# Fitting a nanobody to a MarR family regulator

This site on a MarR family transcriptional regulator from Eubacteriales mixes nonpolar side chains with charged ones, spread across strands, loops and helices. A binder has to cover the greasy parts without stripping water from charges it cannot pair. Ours is a nanobody, and each candidate is made from the running best. The structures and binding effects are plausible, but all are computed predictions, not measurements.

Target sequence: MKNSIRSNTLHGSLMRLNRLHRKMAHYKFKEVNLTEGKPKILDILLNNPGCSQRELANMCRLEPATITSILSGMEKEELIYRERNPKDKRILNVFLTEKGIEAQKEVGRVFLELDEICFDGFSEEEKTQTIEMLNRLYENLAKKKLEYKEREK

Starting nanobody: QLQLQESGPGLVKPSETLSLTCTVSGGSVINGLYASGWIRQPPGKGLEWIGHIYGPSFTDYNPSLENRVTISVDTSKNQFSLKLSSVTAADTAVYYCARFRRRGPGETTLDYRGQGTLVTVSS

A model of the two together, with the target as the first chain:
Amino acid sequence: MKNSIRSNTLHGSLMRLNRLHRKMAHYKFKEVNLTEGKPKILDILLNNPGCSQRELANMCRLEPATITSILSGMEKEELIYRERNPKDKRILNVFLTEKGIEAQKEVGRVFLELDEICFDGFSEEEKTQTIEMLNRLYENLAKKKLEYKEREK
Amino acid sequence: QLQLQESGPGLVKPSETLSLTCTVSGGSVINGLYASGWIRQPPGKGLEWIGHIYGPSFTDYNPSLENRVTISVDTSKNQFSLKLSSVTAADTAVYYCARFRRRGPGETTLDYRGQGTLVTVSS
Repeated sequence: MKNSIRSNTLHGSLMRLNRLHRKMAHYKFKEVNLTEGKPKILDILLNNPGCSQRELANMCRLEPATITSILSGMEKEELIYRERNPKDKRILNVFLTEKGIEAQKEVGRVFLELDEICFDGFSEEEKTQTIEMLNRLYENLAKKKLEYKEREK
Repeated sequence: QLQLQESGPGLVKPSETLSLTCTVSGGSVINGLYASGWIRQPPGKGLEWIGHIYGPSFTDYNPSLENRVTISVDTSKNQFSLKLSSVTAADTAVYYCARFRRRGPGETTLDYRGQGTLVTVSS
């Protein structure tokens, strides 16, 4: 579909919401000096400490040069540290520092603030239902993606 | 409150595999600042570090044991495990599961350990 906005369609609503949500998140992260890319990396490392730099690039869907640049900056800010894998020195493993954990908590706070803005005037039941419906949409697409991946084998 | 509970057989035959599980409660087995691992104390001797796992797959093992040791995580059960293959009487020890604080390369310290479980290797 071309550039037209269809406010009453799933596609139109999703695009408008996502675009504005990302813009608002950017403004809030800028206030706490968490530039583009860092919030996602911090979140991944909380649950995947010690993963390789290549694994991070894949999970962030970023090019190797881009992830390398972001990680270099994060290391200079003492949010992470990196070390060569003792069994394969070609692999660089990435870890959070305590300062990195504190920054990740700030990421969570930003998203909680955005949730409050988005759900202004919603009941708790409406909030729960909204999240459940979005999860169902995601699950339907995930199942279909798996079907396409199986056909390619 | 964090608790670490060892479980597994107390008797293992020579040449077989020693297998222990640590159940974590009051916290997550995966943590951005901590590693899960194992230490042991043979009778009448000091503590010996066996190894640890950081996150789901980053392992570091005692070089003297590394060819026989596997440490792994099961996030669905909030557990981590030790497998030590080809055991001999020298592997008889009290085995402790433990949490280690990792601050950088070579900067890992013991934060918390379980009560320990005696494993005897005997015919």

Numbering is sequential along each chain, with no antibody scheme applied.

## 1. N31V, Y61F and P105S

Binder Asn31 in CDR1 grazes target Leu46 and Pro49, Tyr61 in CDR2 has no steady partner, and Pro105 in CDR3 rests on target Tyr81 and Glu83. With all three mutated, the candidate is predicted to bind more loosely than the start. No reliable pose emerges, and the mutations cannot be judged separately.

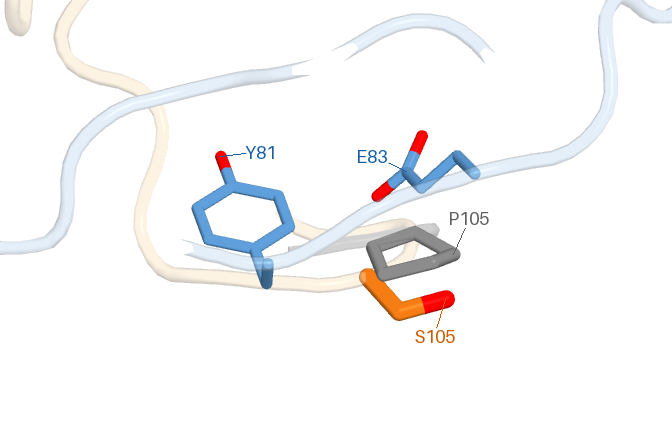
P105S beside target Tyr81 and Glu83, with the old side chain gray, the new one orange and target residues blue. Each close-up shows one of several predicted models, with close polar atoms joined by dashes; the description keeps to bonds found in a majority of the models.

## 2. P105L

Now only the proline against target Tyr81 and Glu83 changes. My read on P105L is a probable loss in predicted affinity. The pose is uncertain, but the proline ring may hold CDR3 in a shape that leucine cannot maintain.

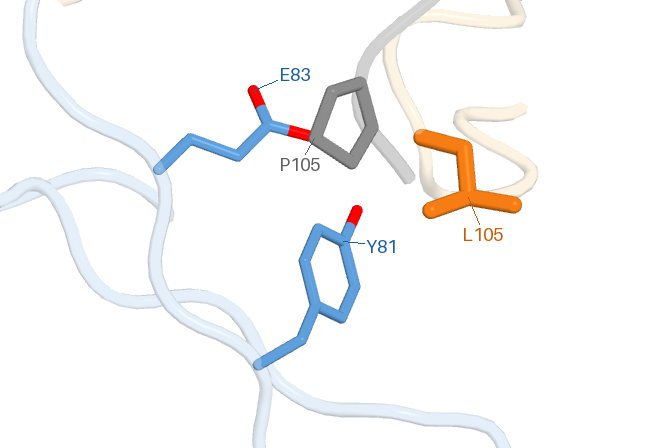
P105L with target Tyr81 and Glu83.

## 3. G104E

Binder Gly104, in CDR3, just brushes target Tyr81. With glutamate there, computed affinity is diminished. I have no dependable structure, so I can only suggest that the loop needs glycine's flexibility or tolerates the added charge poorly.

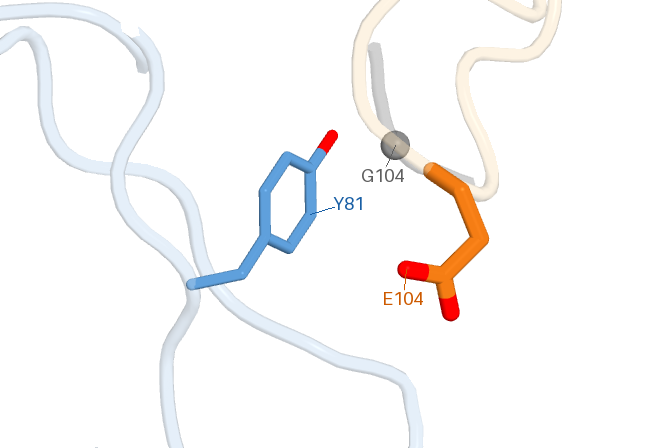
G104E next to target Tyr81.

## 4. R102I

Arg102 in CDR3 forms a salt bridge with target Glu83 and leans on target Phe95. With R102I, the binder is expected to bind far less avidly. The complex cannot be placed with confidence, but isoleucine cannot pair with a carboxylate, which is the likely cost.

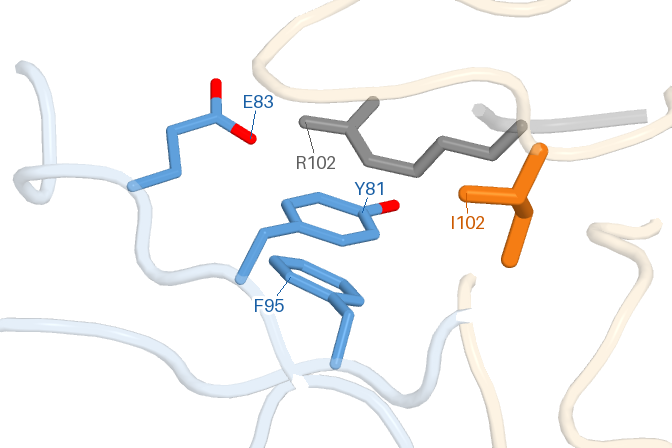
R102I with target Tyr81, Glu83 and Phe95.

## 5. Y54I

Tyr54 in CDR2 lies against target Pro49 and Phe95. For Y54I, the direction of predicted binding is upward, and this becomes the running best. Isoleucine keeps both partners; elsewhere, binder Phe58 gains contact with target Glu83, while binder Arg102 leaves Phe95. A smaller aliphatic side chain probably fits this nonpolar patch more easily than a phenol ring.

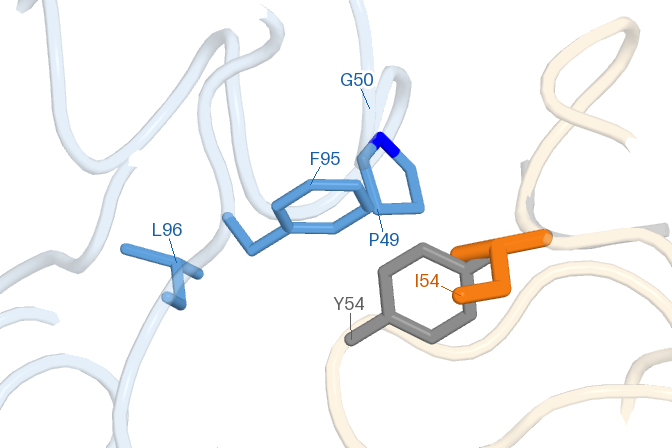
Y54I among target Pro49, Gly50, Phe95 and Leu96.

## 6. I54Y, F58W and T108L

Binder Ile54 covers target Pro49 and Phe95, its CDR2 neighbour Phe58 meets target Gly50, Glu83, Pro86, Asn93 and Phe95, and Thr108 in CDR3 has no regular contact. This candidate is modelled as binding far more loosely than the running best, with no trustworthy pose. Restoring tyrosine presumably gives back the previous gain, and tryptophan may crowd its surroundings, though its effect is not isolated.

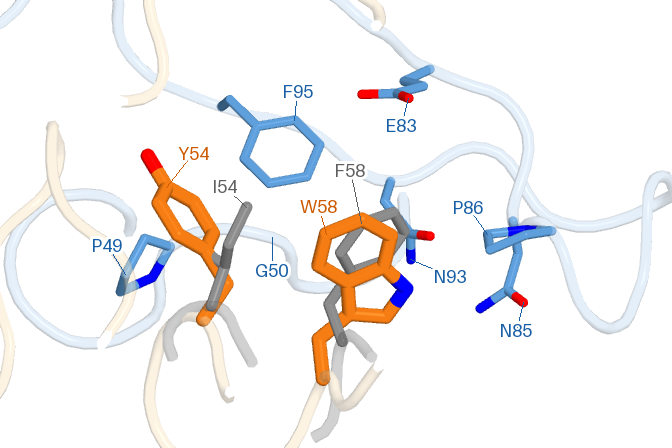
F58W and I54Y with target residues including Pro49, Glu83, Pro86 and Phe95.

## 7. I54L, D60N and R102I

Binder Ile54 sits on target Pro49 and Phe95. Asp60 in CDR2 touches target Pro86 and lies near the like charge of target Glu83, which binder Arg102 pairs with. I read the three mutations together as a loss in predicted affinity.

Leu54 keeps the same partners, Asn60 has no steady contact, and Ile102 only skims target Tyr81. Binder Ile30 also loses target Pro49, and binder Phe58 loses Glu83 and Pro86. Given candidate 4, I suspect the missing salt bridge.

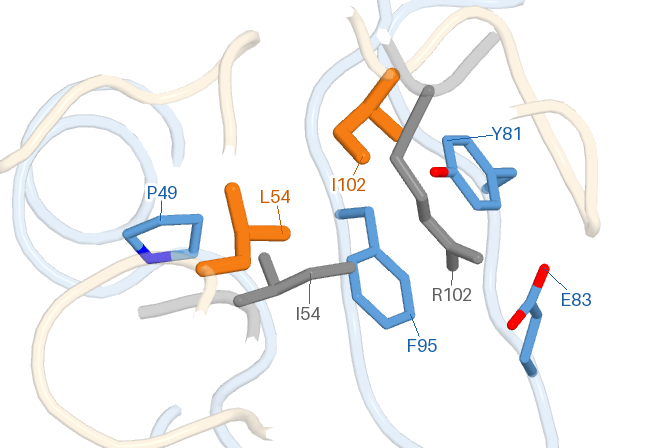
I54L and R102I with target Pro49, Tyr81, Glu83 and Phe95.

## 8. D60N

Alone, D60N neutralizes the binder carboxylate beside target Glu83 and Pro86. Computed affinity is roughly retained, and the mutation is not kept. Asparagine touches both only lightly, and binder Arg102 gains a hydrogen bond to target Tyr81. Perhaps the repulsion is mild, or relieving it only offsets lost packing.

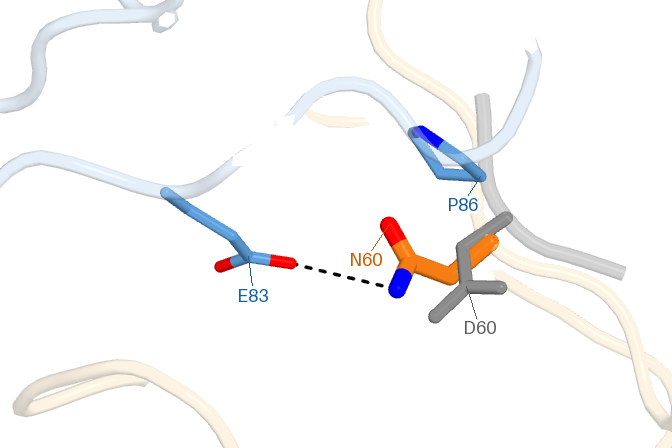
D60N near target Glu83 and Pro86.

## 9. F58Y

This adds a hydroxyl to the binder ring that contacts target Gly50, Glu83, Pro86, Asn93 and Phe95. With F58Y, the binder is expected to bind much as before, so phenylalanine stays. Tyrosine hydrogen-bonds to Glu83 and preserves the other contacts. The new bond may merely repay the cost of desolvating its partners.

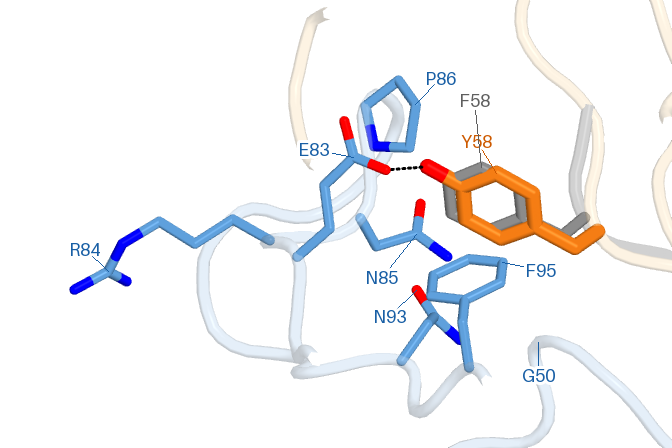
F58Y with target residues including Gly50, Glu83, Pro86, Asn93 and Phe95.

## 10. R102P

Proline replaces the CDR3 arginine paired with target Glu83. Predicted binding goes sharply downward, and no convincing pose is found. Losing the charge probably matters, as with isoleucine, and proline may also distort the backbone.

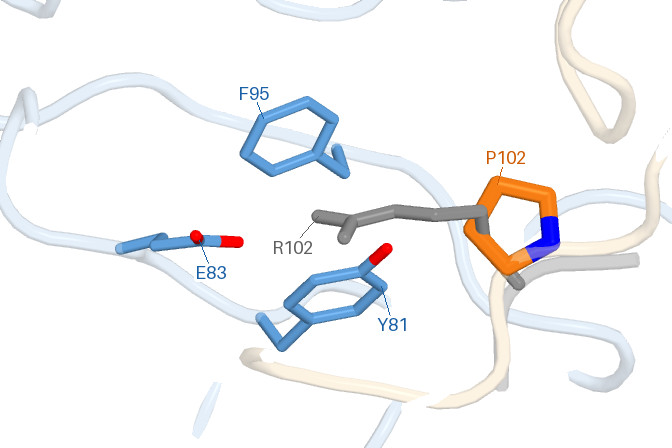
R102P with target Tyr81, Glu83 and Phe95.

## 11. Y34H

Tyr34 in CDR1 makes no lasting contact with the target. The Y34H candidate is predicted to bind about like the running best and is not carried forward. Histidine finds no partner either, which likely explains the indifference, although binder Phe58 slips off target Glu83.

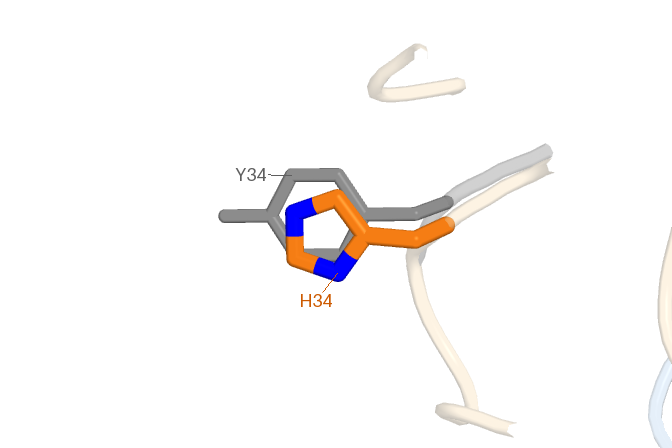
Y34H, with no target residue close enough to draw.

## 12. T59Y, P105A and G106R

Thr59 in CDR2 hydrogen-bonds to target Lys87; in CDR3, Pro105 rests on target Tyr81 and Gly106 has no steady partner. My read here is a probable loss in modelled affinity. Tyr59 lies against Lys87 without the hydrogen bond, Ala105 meets target Glu83 instead of Tyr81, and Arg106 engages nothing consistently. Every candidate lacking Pro105 has fared worse, but either accompanying mutation could contribute.

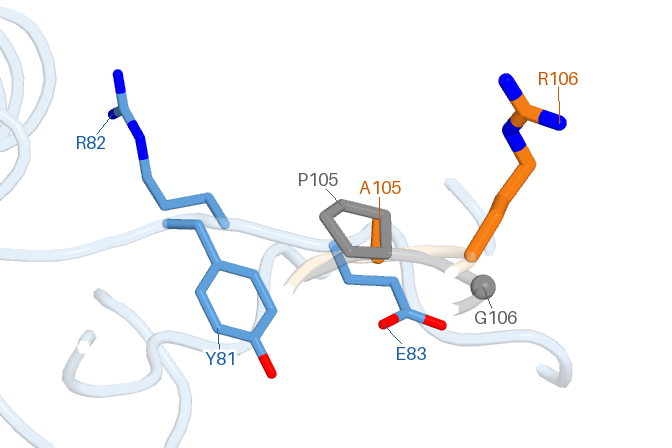
P105A and G106R near target Tyr81, Arg82 and Glu83.

## 13. G55L

Gly55 in CDR2 makes glancing contact with target Pro49. After G55L, predicted affinity is diminished. Yet leucine settles against target Pro49 and Gly50, and binder Ser57 gains a backbone hydrogen bond to target Asn85. The contacts don't explain the loss; the turn may need glycine's backbone freedom.

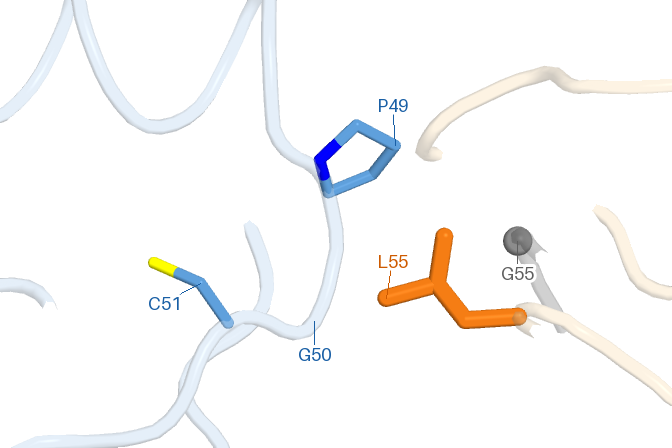
G55L by target Pro49, Gly50 and Cys51, with the old binder laid onto the new pose.

## 14. I54L

This moves the branch point of the binder side chain on target Pro49 and Phe95. With I54L alone, the binder is predicted to bind more avidly and becomes the running best.

Leucine keeps both partners. Binder Arg102 gains a hydrogen bond to target Tyr81 and contact with Phe95, while binder Ile30 loses Pro49 and binder Phe58 loses target Glu83 and Pro86. The new shape may let the interface seat better. In candidate 7, R102I probably masked this benefit.

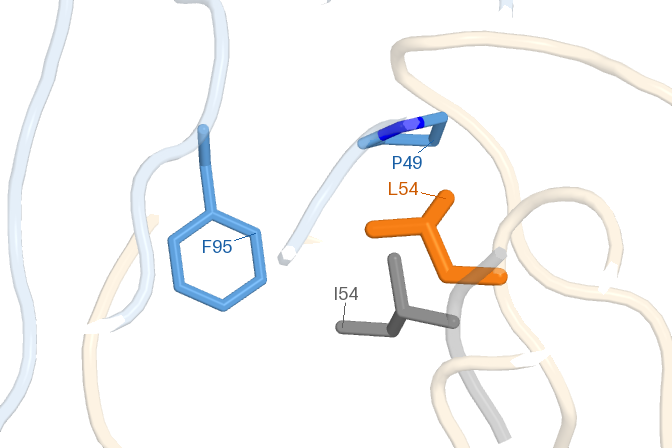
I54L against target Pro49 and Phe95.

## 15. G32A, L54V and P56T

Gly32 in CDR1 grazes target Leu46, Pro49 and Leu96. In CDR2, Leu54 covers target Pro49 and Phe95, and Pro56 skims target Asn47, Asn48 and Pro49. Predicted binding moves upward, and all three mutations enter the running best.

Ala32 nestles against Leu46 and Leu96, Val54 keeps leucine's partners, and Thr56 has no steady contact. Binder Ile30 regains target Pro49, binder Phe58 regains target Pro86, and binder Asp60 comes near target Glu83. A methyl filling a small hydrophobic gap is an attractive explanation, but no candidate isolates it.

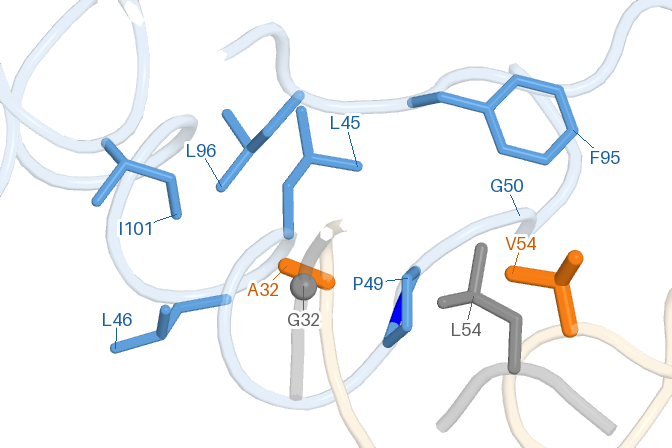
G32A and L54V with target residues including Leu46, Pro49, Phe95 and Leu96.

## 16. A32Y

Tyrosine replaces the binder alanine that touches target Leu46 and Leu96. This candidate is modelled as binding far more loosely. The ring keeps Leu46 but reaches target Ile101 instead of Leu96, suggesting it is too large for the space the methyl occupies.

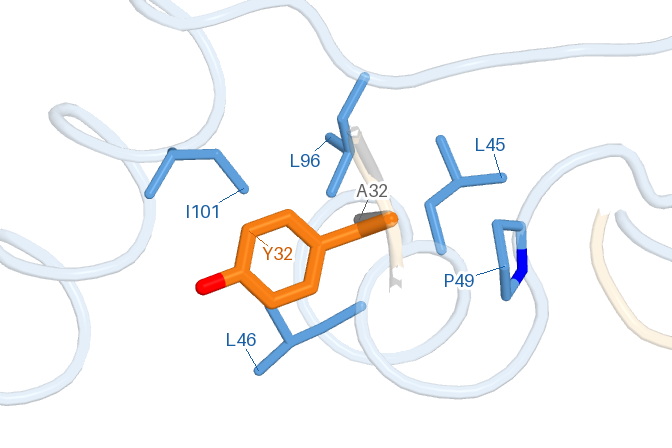
A32Y among target Leu45, Leu46, Pro49, Leu96 and Ile101.

## 17. R102P

In the running best, binder Arg102 both pairs with target Glu83 and hydrogen-bonds to target Tyr81. My read on R102P here is a large loss in predicted affinity. Proline only brushes Tyr81, and in CDR1, Ala32 loses target Leu96 and Leu33 loses target Thr97. Removing this polar anchor seems to unsettle the wider interface.

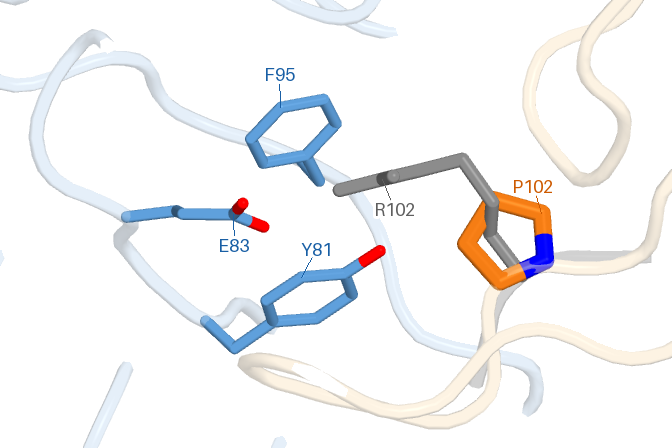
R102P beside target Tyr81, Glu83 and Phe95.

## What this target wants

The overall best is candidate 15, which differs from the start by G32A, Y54V and P56T. It is predicted to bind far better than the start, through a confidently modelled interface.

Final nanobody: QLQLQESGPGLVKPSETLSLTCTVSGGSVINALYASGWIRQPPGKGLEWIGHIVGTSFTDYNPSLENRVTISVDTSKNQFSLKLSSVTAADTAVYYCARFRRRGPGETTLDYRGQGTLVTVSS

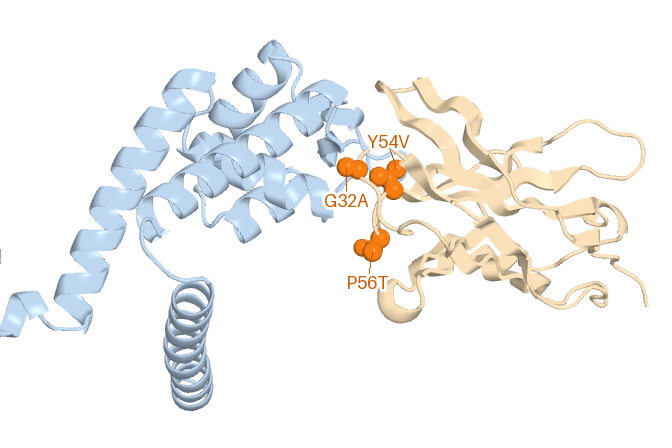
The whole final complex, target pale blue and binder pale orange, with side chains that differ from the start as orange spheres.

The predictions favor arginine at binder position 102, facing target Glu83 and Tyr81, with Gly104 and Pro105 kept alongside it. At binder position 54 they favor an aliphatic side chain over target Pro49 and Phe95: leucine beats isoleucine, which beats tyrosine, while valine is tested only in combination. Binder position 58 does about equally well with phenylalanine or tyrosine, and position 32 suits something small against target Leu46 and Leu96.

Around these, the final model pairs binder Arg101 with target Glu98, bonds binder Thr59 to target Lys87, and sets binder Ile30 on target Pro49 and binder Leu33 on target Thr97 and Ile101, though none of these is tested alone. The predictions argue against removing Arg102, replacing Pro105, or putting large side chains at binder positions 32, 55 and 104. Extra contacts alone, as G55L and F58Y show, need not improve predicted binding.